# Minibinder variants against an antibiotic biosynthesis monooxygenase

The binder covered a surface of an Actinomycetota antibiotic biosynthesis monooxygenase where an arginine-rich helical stretch runs beside strands bearing largely nonpolar side chains. The 94-residue minibinder met this surface with helix 3, helix 4 and the loop between them.

Target sequence: MQPQRGQVVTVFRSRLRRDERALAAYADHAARMSELARAVPGYVEHKVFTAEDGERVTLVTFADREGHETWARDPEHREAQRAGVREYYEEYSISVGAVERASSWARDGRAEATGG

Starting binder sequence: SRKEMYLRVVEIIKVKEIKMEAFVKENPKISKEEVFSILASFFKELLDEFNISEKKQSEVFALLNLAFATSSSPKSFVEFALYDAIDFFQEIAQ

This is the structural model for those sequences.
């Protein structure tokens, strides 16, 4: 649902190139990156949001820095990042941070307090 | 030829990789920021020397910034940055 304290979150913001062939190929690329992340020990979540203006935000969460480093080091993941720079992205930004505080709520009682 | 030029750039980066790995090992307290300064200067000088286009230079620096953000240590930063640059030039040399 959301990160817990101590987890490592990668925030990847991007805009895709408007090239039709690149756009068509991007779905397979994104699906493969999600599969790679899910296979890493310590994987927590991978989620993509698209803003009304077309900007994309990808959140990838690992239980700790070791899991994040395993994913960052993966050769297929590195190749996917290079392909993105060459072929898919018009622009991007990336930040990596540890969760300091977190909380969640759901109307039907699925909410959990984090920490502790 | 352009292919020969890119392959020459690859060879220079491979030499730099070996030197940077040794340098980081010999300087265990170096920060990722200090390594970034060294690599940024290296790439700027190299890419200007070979008249690499502004577009390709921008892409190389995009890869450098990705390697910086995603690496947890100076060692892994060097590994990611130089491997990514080698692959970049090998790909466009095809």
């Amino acid at each position: 649902m959301q990160p817990q304290r101590g987890q490592v979150v990668t925030v990847f913001r991007s805009r895709l190139r408007r090239d039709e062939r690149a756009l068509a190929a991007y779905a397979d690329h994104a699906a493969r990156m999600s599969e790679l992340a899910r296979a890493v020990p310590g994987y927590v979540e991978h989620k993509v949001f698209t803003a009304e203006d077309g900007e994309r935000v990808t959140l990838v969460t690992f239980a700790d820095r070791e899991g994040h480093e395993t994913w960052a080091r993966d050769p297929e993941h590195r190749e996917a990042q290079r392909a993105g720079v060459r072929e898919y992205y018009e622009e991007y930004s990336i930040s990596v941070g540890a969760v300091e505080r977190a909380s969640s709520w759901a109307r039907d009682g699925r909410a959990e307090a984090t920490g502790g | 030829s352009r292919k020969e030029m890119y392959l020459r750039v690859v060879e220079i980066i491979k030499v730099k990789e070996i030197k940077m790995e040794a340098f980081v090992k010999e300087n265990p307290k170096i920060s990722k920021e200090e390594v970034f300064s060294i690599l940024a200067s290296f790439f700027k000088e190299l890419l200007d020397e070979f008249n690499i286009s502004e577009k390709k230079q921008s892409e190389v620096f995009a890869l450098l910034n990705l390697a910086f953000a995603t690496s947890s240590s100076p060692k892994s930063f060097v590994e990611f940055a130089l491997y990514d640059a080698i692959d970049f030039f090998q790909e466009i040399a095809q």

All structures and binding effects here were computed, so experiments might show something different. Each variant was compared with the reference, the best design up to that point, beginning with the starting binder.

## 1. Variant L63V/F80W

Following L63V/F80W, the binder was predicted to bind more weakly. In helix 3, the shorter Val63 still touched target Arg82 but lost Val85. In helix 4, Trp80 lay against target Ala72, Arg73 and Arg78, as phenylalanine had, while binder Glu79 lost its salt bridge to target Arg73. Neither mutation could be blamed alone, and both were dropped.

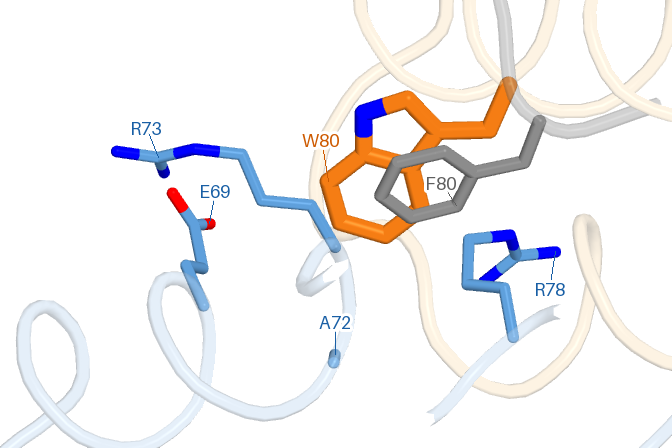
F80W is shown near target Glu69, Ala72, Arg73 and Arg78, with the old side chain gray, the new one orange and target residues blue. These views use one predicted model apiece and draw its polar contacts as dashes; the text follows the consensus of the predictions, so the two can differ.

## 2. Variant S72F

S72F, when placed in the reference, favorably shifted predicted binding. The loop serine had contacted only target Glu69. Phenylalanine gave up the side-chain hydrogen bond to that residue, kept the backbone one, and also reached target Val8, Arg65, His68 and Val96. Covering this patch across helix and strands probably outweighed the lost bond. The variant became the reference.

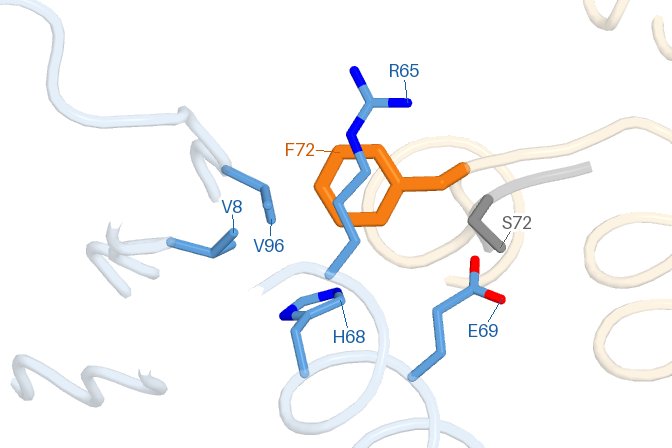
S72F is shown with target Val8, Arg65, His68, Glu69 and Val96.

## 3. Variant L66F

With L66F in place, the binder roughly matched the reference in modelled binding. Leu66, in helix 3, had rested against target Tyr92 and Ile94. The ring kept Ile94 but traded Tyr92 for Arg78 and Gln81, apparently an even exchange. Leucine was retained.

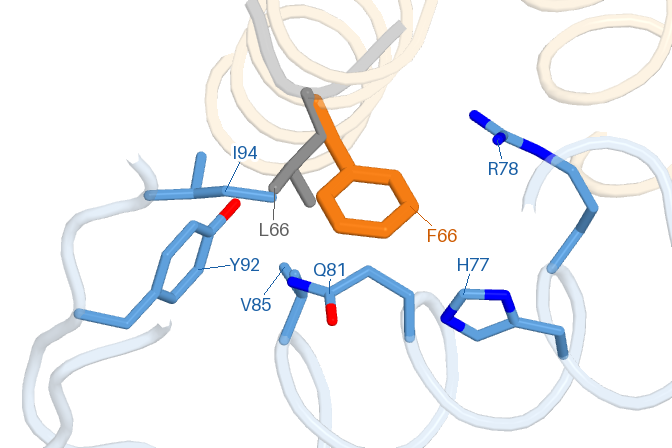
L66F is shown with target Arg78, Gln81, Tyr92 and Ile94.

## 4. Variant A69T

Following A69T, the binder was expected to bind more strongly. Ala69, in helix 3, had only grazed target Ile94 and Val96, whereas threonine settled against Ile94. Its small, branched side chain may have filled a gap over the strand. The mutation joined S72F in the reference.

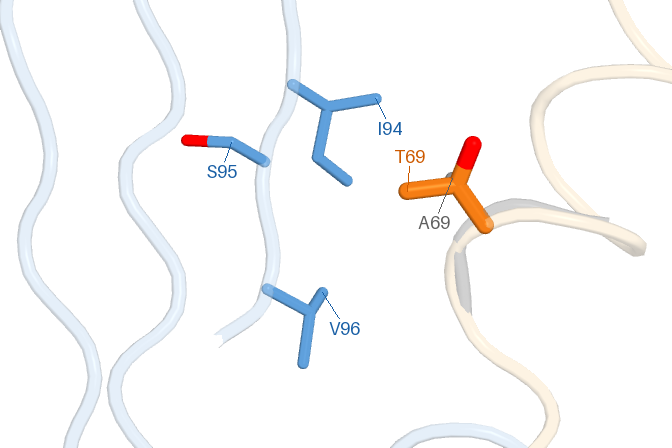
A69T is shown with target Ile94, Ser95 and Val96.

## 5. Variant F72K/E91H

Placing F72K/E91H in the reference shifted computed binding unfavorably. Lys72 formed a salt bridge with target Glu66 but lost the ring's contacts with Val8, Arg65, His68 and Val96. In helix 4, His91 replaced a salt bridge to target Arg86 with a hydrogen bond and packing. Either exchange could have been costly, and neither mutation was kept.

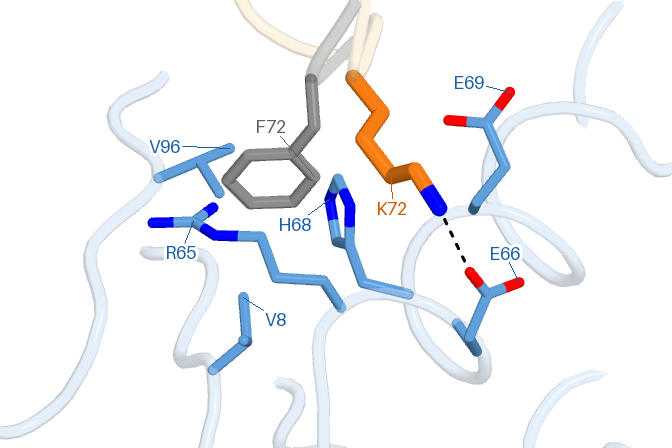
F72K is shown with target Val8, Arg65, Glu66, His68, Glu69 and Val96.

## 6. Variant T69L

With T69L in place, the binder was predicted to underperform the reference. Leucine touched target Ile94 just as threonine had. Elsewhere, binder Thr70 gained a hydrogen bond to target Arg78, and binder Phe88 lost contact with target Arg86. These contacts gave no clear explanation, though leucine may have been too bulky. Threonine stayed.

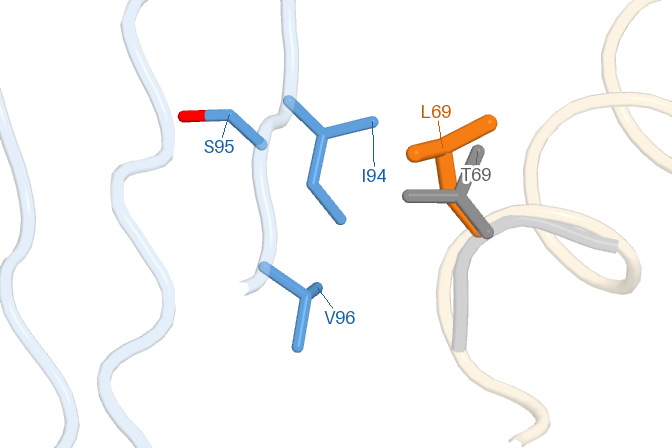
T69L is shown with target Ile94, Ser95 and Val96.

## 7. Variant F80E

Following F80E, predicted binding was far weaker. Phe80 had lain across target Ala72, Arg73 and Arg78. Glutamate made a salt bridge with Arg78 but kept close packing only with Arg73, and binder Ser76 lost its hydrogen bond to target Glu69. A complementary charge seemed a poor substitute for a ring covering the alanine and the arginines' nonpolar stems. The mutation was dropped.

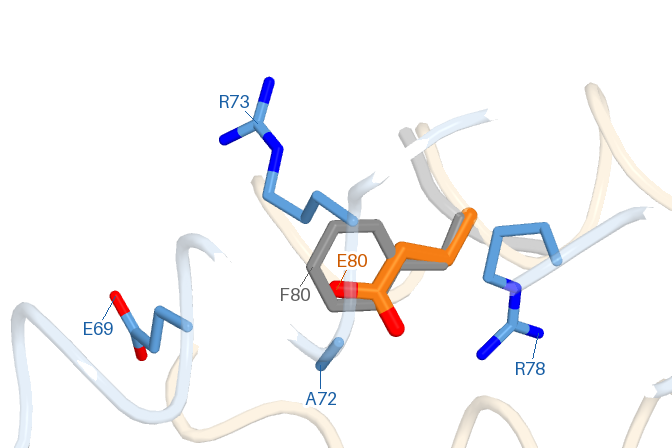
F80E is shown with target Glu69, Ala72, Arg73 and Arg78.

## 8. Variant L66I

L66I, when placed in the reference, left modelled binding about where it was. Isoleucine stayed against target Tyr92 but no longer reached Ile94. Together with L66F, this suggested that the position tolerated hydrophobic side chains of different shapes. The reference kept leucine.

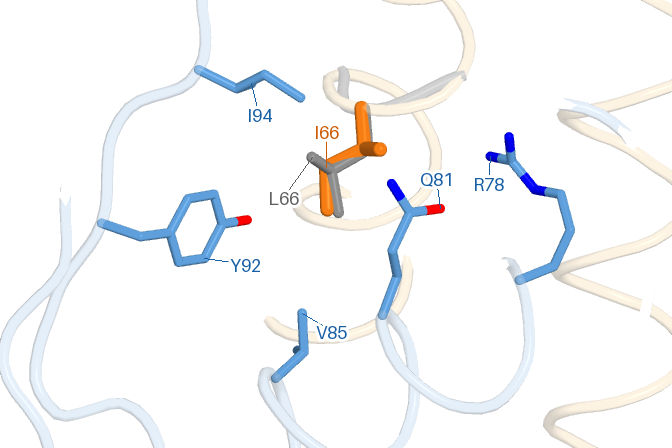
L66I is shown with target Arg78, Gln81, Val85, Tyr92 and Ile94.

## 9. Variant A62G

With A62G in place, the binder fell behind the reference in computed binding. Ala62, in helix 3, had touched target Val85. Glycine lost that contact and made a backbone hydrogen bond to target Tyr92. The missing methyl group and glycine's low helix propensity were both plausible causes. Alanine was retained.

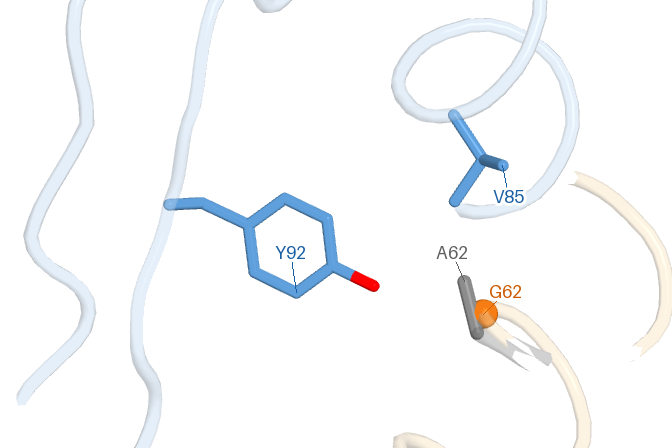
A62G is shown with target Val85 and Tyr92.

## 10. Variant T70Q

Following T70Q, the binder was predicted to bind more strongly. In helix 3, glutamine preserved threonine's backbone hydrogen bond to target His68, added hydrogen bonds to Arg78 and Gln81, and leaned against Ile94. Its longer reach probably let the amide engage both polar partners. The mutation was carried forward with A69T and S72F.

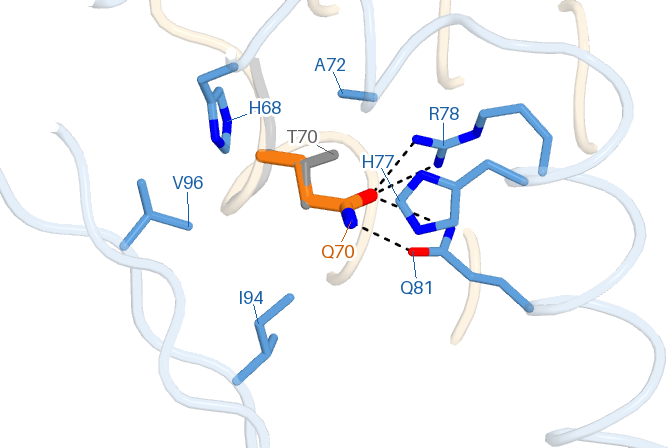
T70Q is shown with target His68, Arg78, Gln81 and Ile94.

## 11. Variant L63R

Placing L63R in the reference made predicted binding much less favorable. Like leucine, arginine lay against target Arg82, but it brought a second positive charge close. Binder Glu59 and Ala62 lost target Val85, and binder Leu66 lost target Tyr92. Repulsion may have contributed, along with disruption of the nonpolar contacts along helix 3. The reference was unchanged.

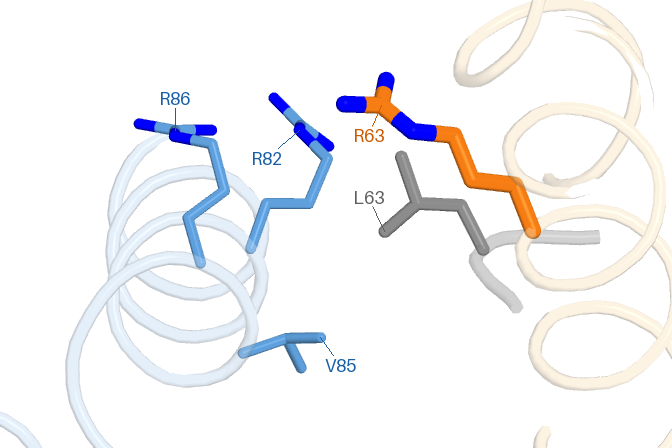
L63R is shown with target Arg82, Val85 and Arg86.

## 12. Variant F72S

With F72S in place, the binder underperformed the reference in modelled binding. The restored serine regained its side-chain hydrogen bond to target Glu69 and still touched Arg65, but lost Val8, His68 and Val96. As in variant 2, broad coverage appeared to be worth more than that bond. Phenylalanine stayed.

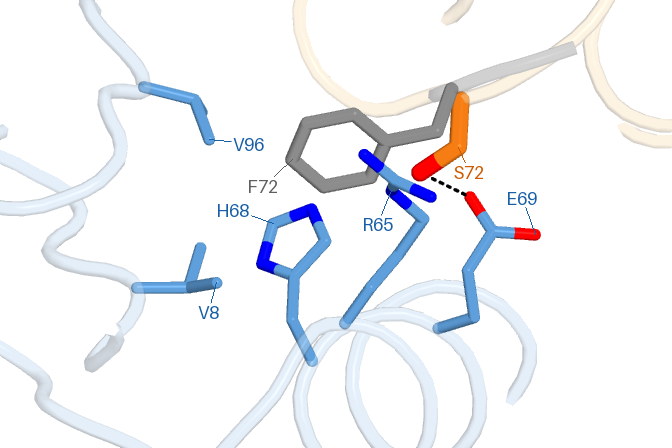
F72S is shown with target Val8, Arg65, His68, Glu69 and Val96.

## 13. Variant Q70M

Following Q70M, the binder was expected to bind more weakly. Methionine kept the backbone bond to target His68 and nestled among His68, Trp71, Ala72 and Ile94, but the hydrogen bonds to Arg78 and Gln81 disappeared. Since the two side chains are similar in length, glutamine's advantage probably lay in its amide. Glutamine was retained.

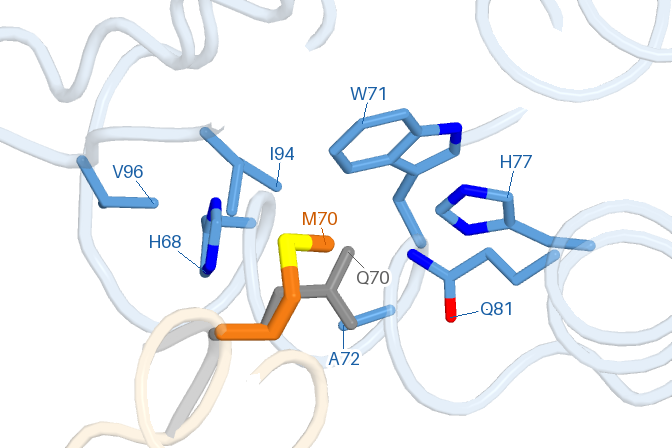
Q70M is shown with target His68, Trp71, Ala72, Gln81 and Ile94.

## 14. Variant L63E

L63E, when placed in the reference, sharply weakened computed binding. Glutamate kept leucine's contact with target Arg82 and formed salt bridges with Arg82 and Arg86. Yet the neighboring binder residues lost target Val85 and Tyr92, just as with L63R. Because opposite charges fared alike, the position most likely depended on nonpolar character. Leucine stayed.

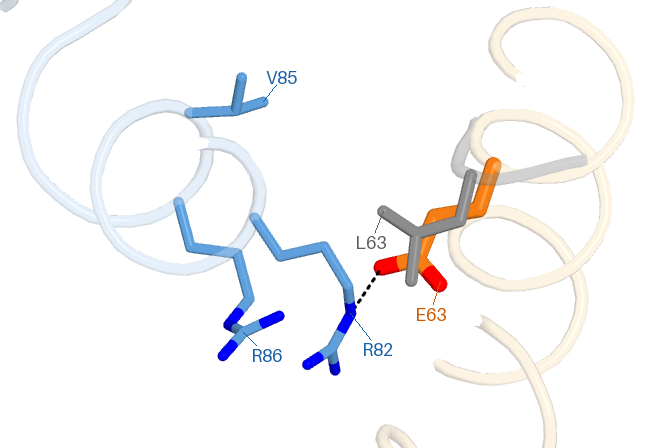
L63E is shown with target Arg82, Val85 and Arg86.

## 15. Variant F72M

With F72M in place, the binder was predicted to roughly match the reference. Methionine covered target Val8, Arg65, His68 and Glu69 as the ring had, losing Val96 but adding a backbone hydrogen bond to Arg65. A large hydrophobic side chain thus seemed sufficient even without aromaticity. The reference kept phenylalanine.

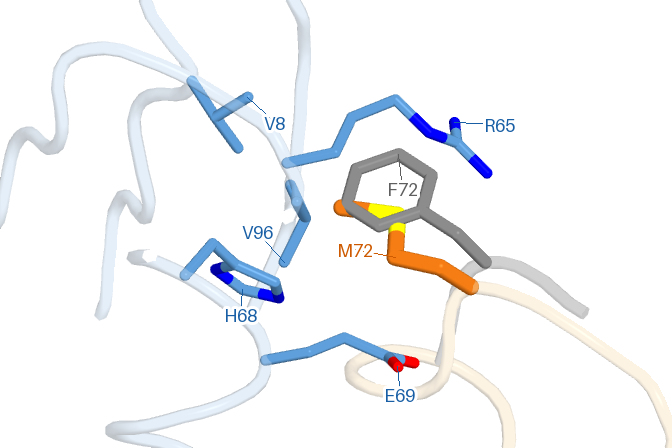
F72M is shown with target Val8, Arg65, His68, Glu69 and Val96.

## 16. Variant D87G/F88Y

Following D87G/F88Y, predicted binding was stronger. In helix 4, Gly87 gave up aspartate's salt bridge and nearly all contact with target Arg82, while Tyr88 rested against target Arg86 as phenylalanine had. Binder Leu63, Glu79 and Glu91 gained contacts with target Val85, Arg73 and Arg82, respectively. The helices may have settled more closely, but the mutated residues' own contacts did not explain the gain, and neither could be credited alone. Both were kept.

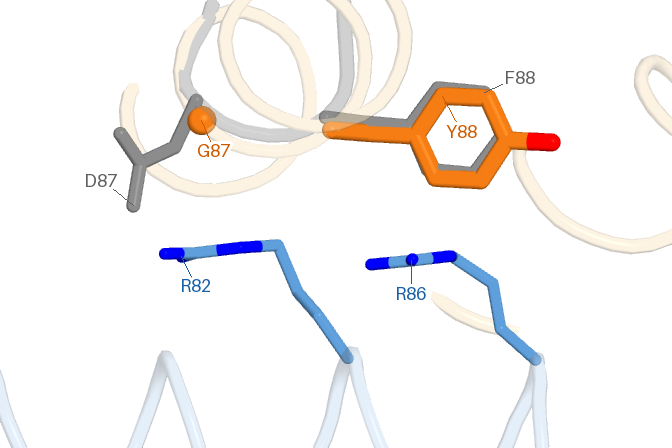
D87G/F88Y is shown with target Arg82 and Arg86.

## The resulting design

Variant 16, carrying A69T/T70Q/S72F/D87G/F88Y, ranked best overall. Its predicted binding was far better than that of the starting binder, and its interface was modelled with confidence.

Final binder sequence: SRKEMYLRVVEIIKVKEIKMEAFVKENPKISKEEVFSILASFFKELLDEFNISEKKQSEVFALLNLAFTQSFSPKSFVEFALYDAIGYFQEIAQ

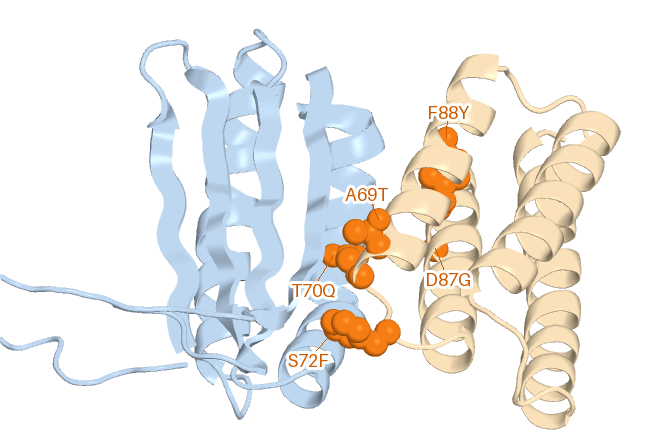
The whole complex is shown with the target pale blue, the binder pale orange and side chains that differ from the start as orange spheres.

## What this target wants from a binder

Despite the target's many arginines, the predictions favored nonpolar side chains at several key binder positions: leucine at 63 against target Arg82 and Val85, phenylalanine at 80 across target Ala72, Arg73 and Arg78, and phenylalanine or methionine at 72 beside target Val8 and His68. Binder position 66 accepted leucine, isoleucine or phenylalanine about equally.

The predictions favored polar residues where they fitted closely: threonine at 69 over target Ile94, and glutamine at 70, hydrogen-bonded to target Arg78 and Gln81. Binder Gly87 and Tyr88 were supported only as a pair. Binder Glu79, Asp84 and Glu91 formed salt bridges with the target's arginines, though none was tested alone.

Above all, the predictions argued against either charge at binder position 63 and glutamate at 80, even where new salt bridges formed. They also disfavored glycine at 62, leucine at 69, methionine at 70 and serine at 72.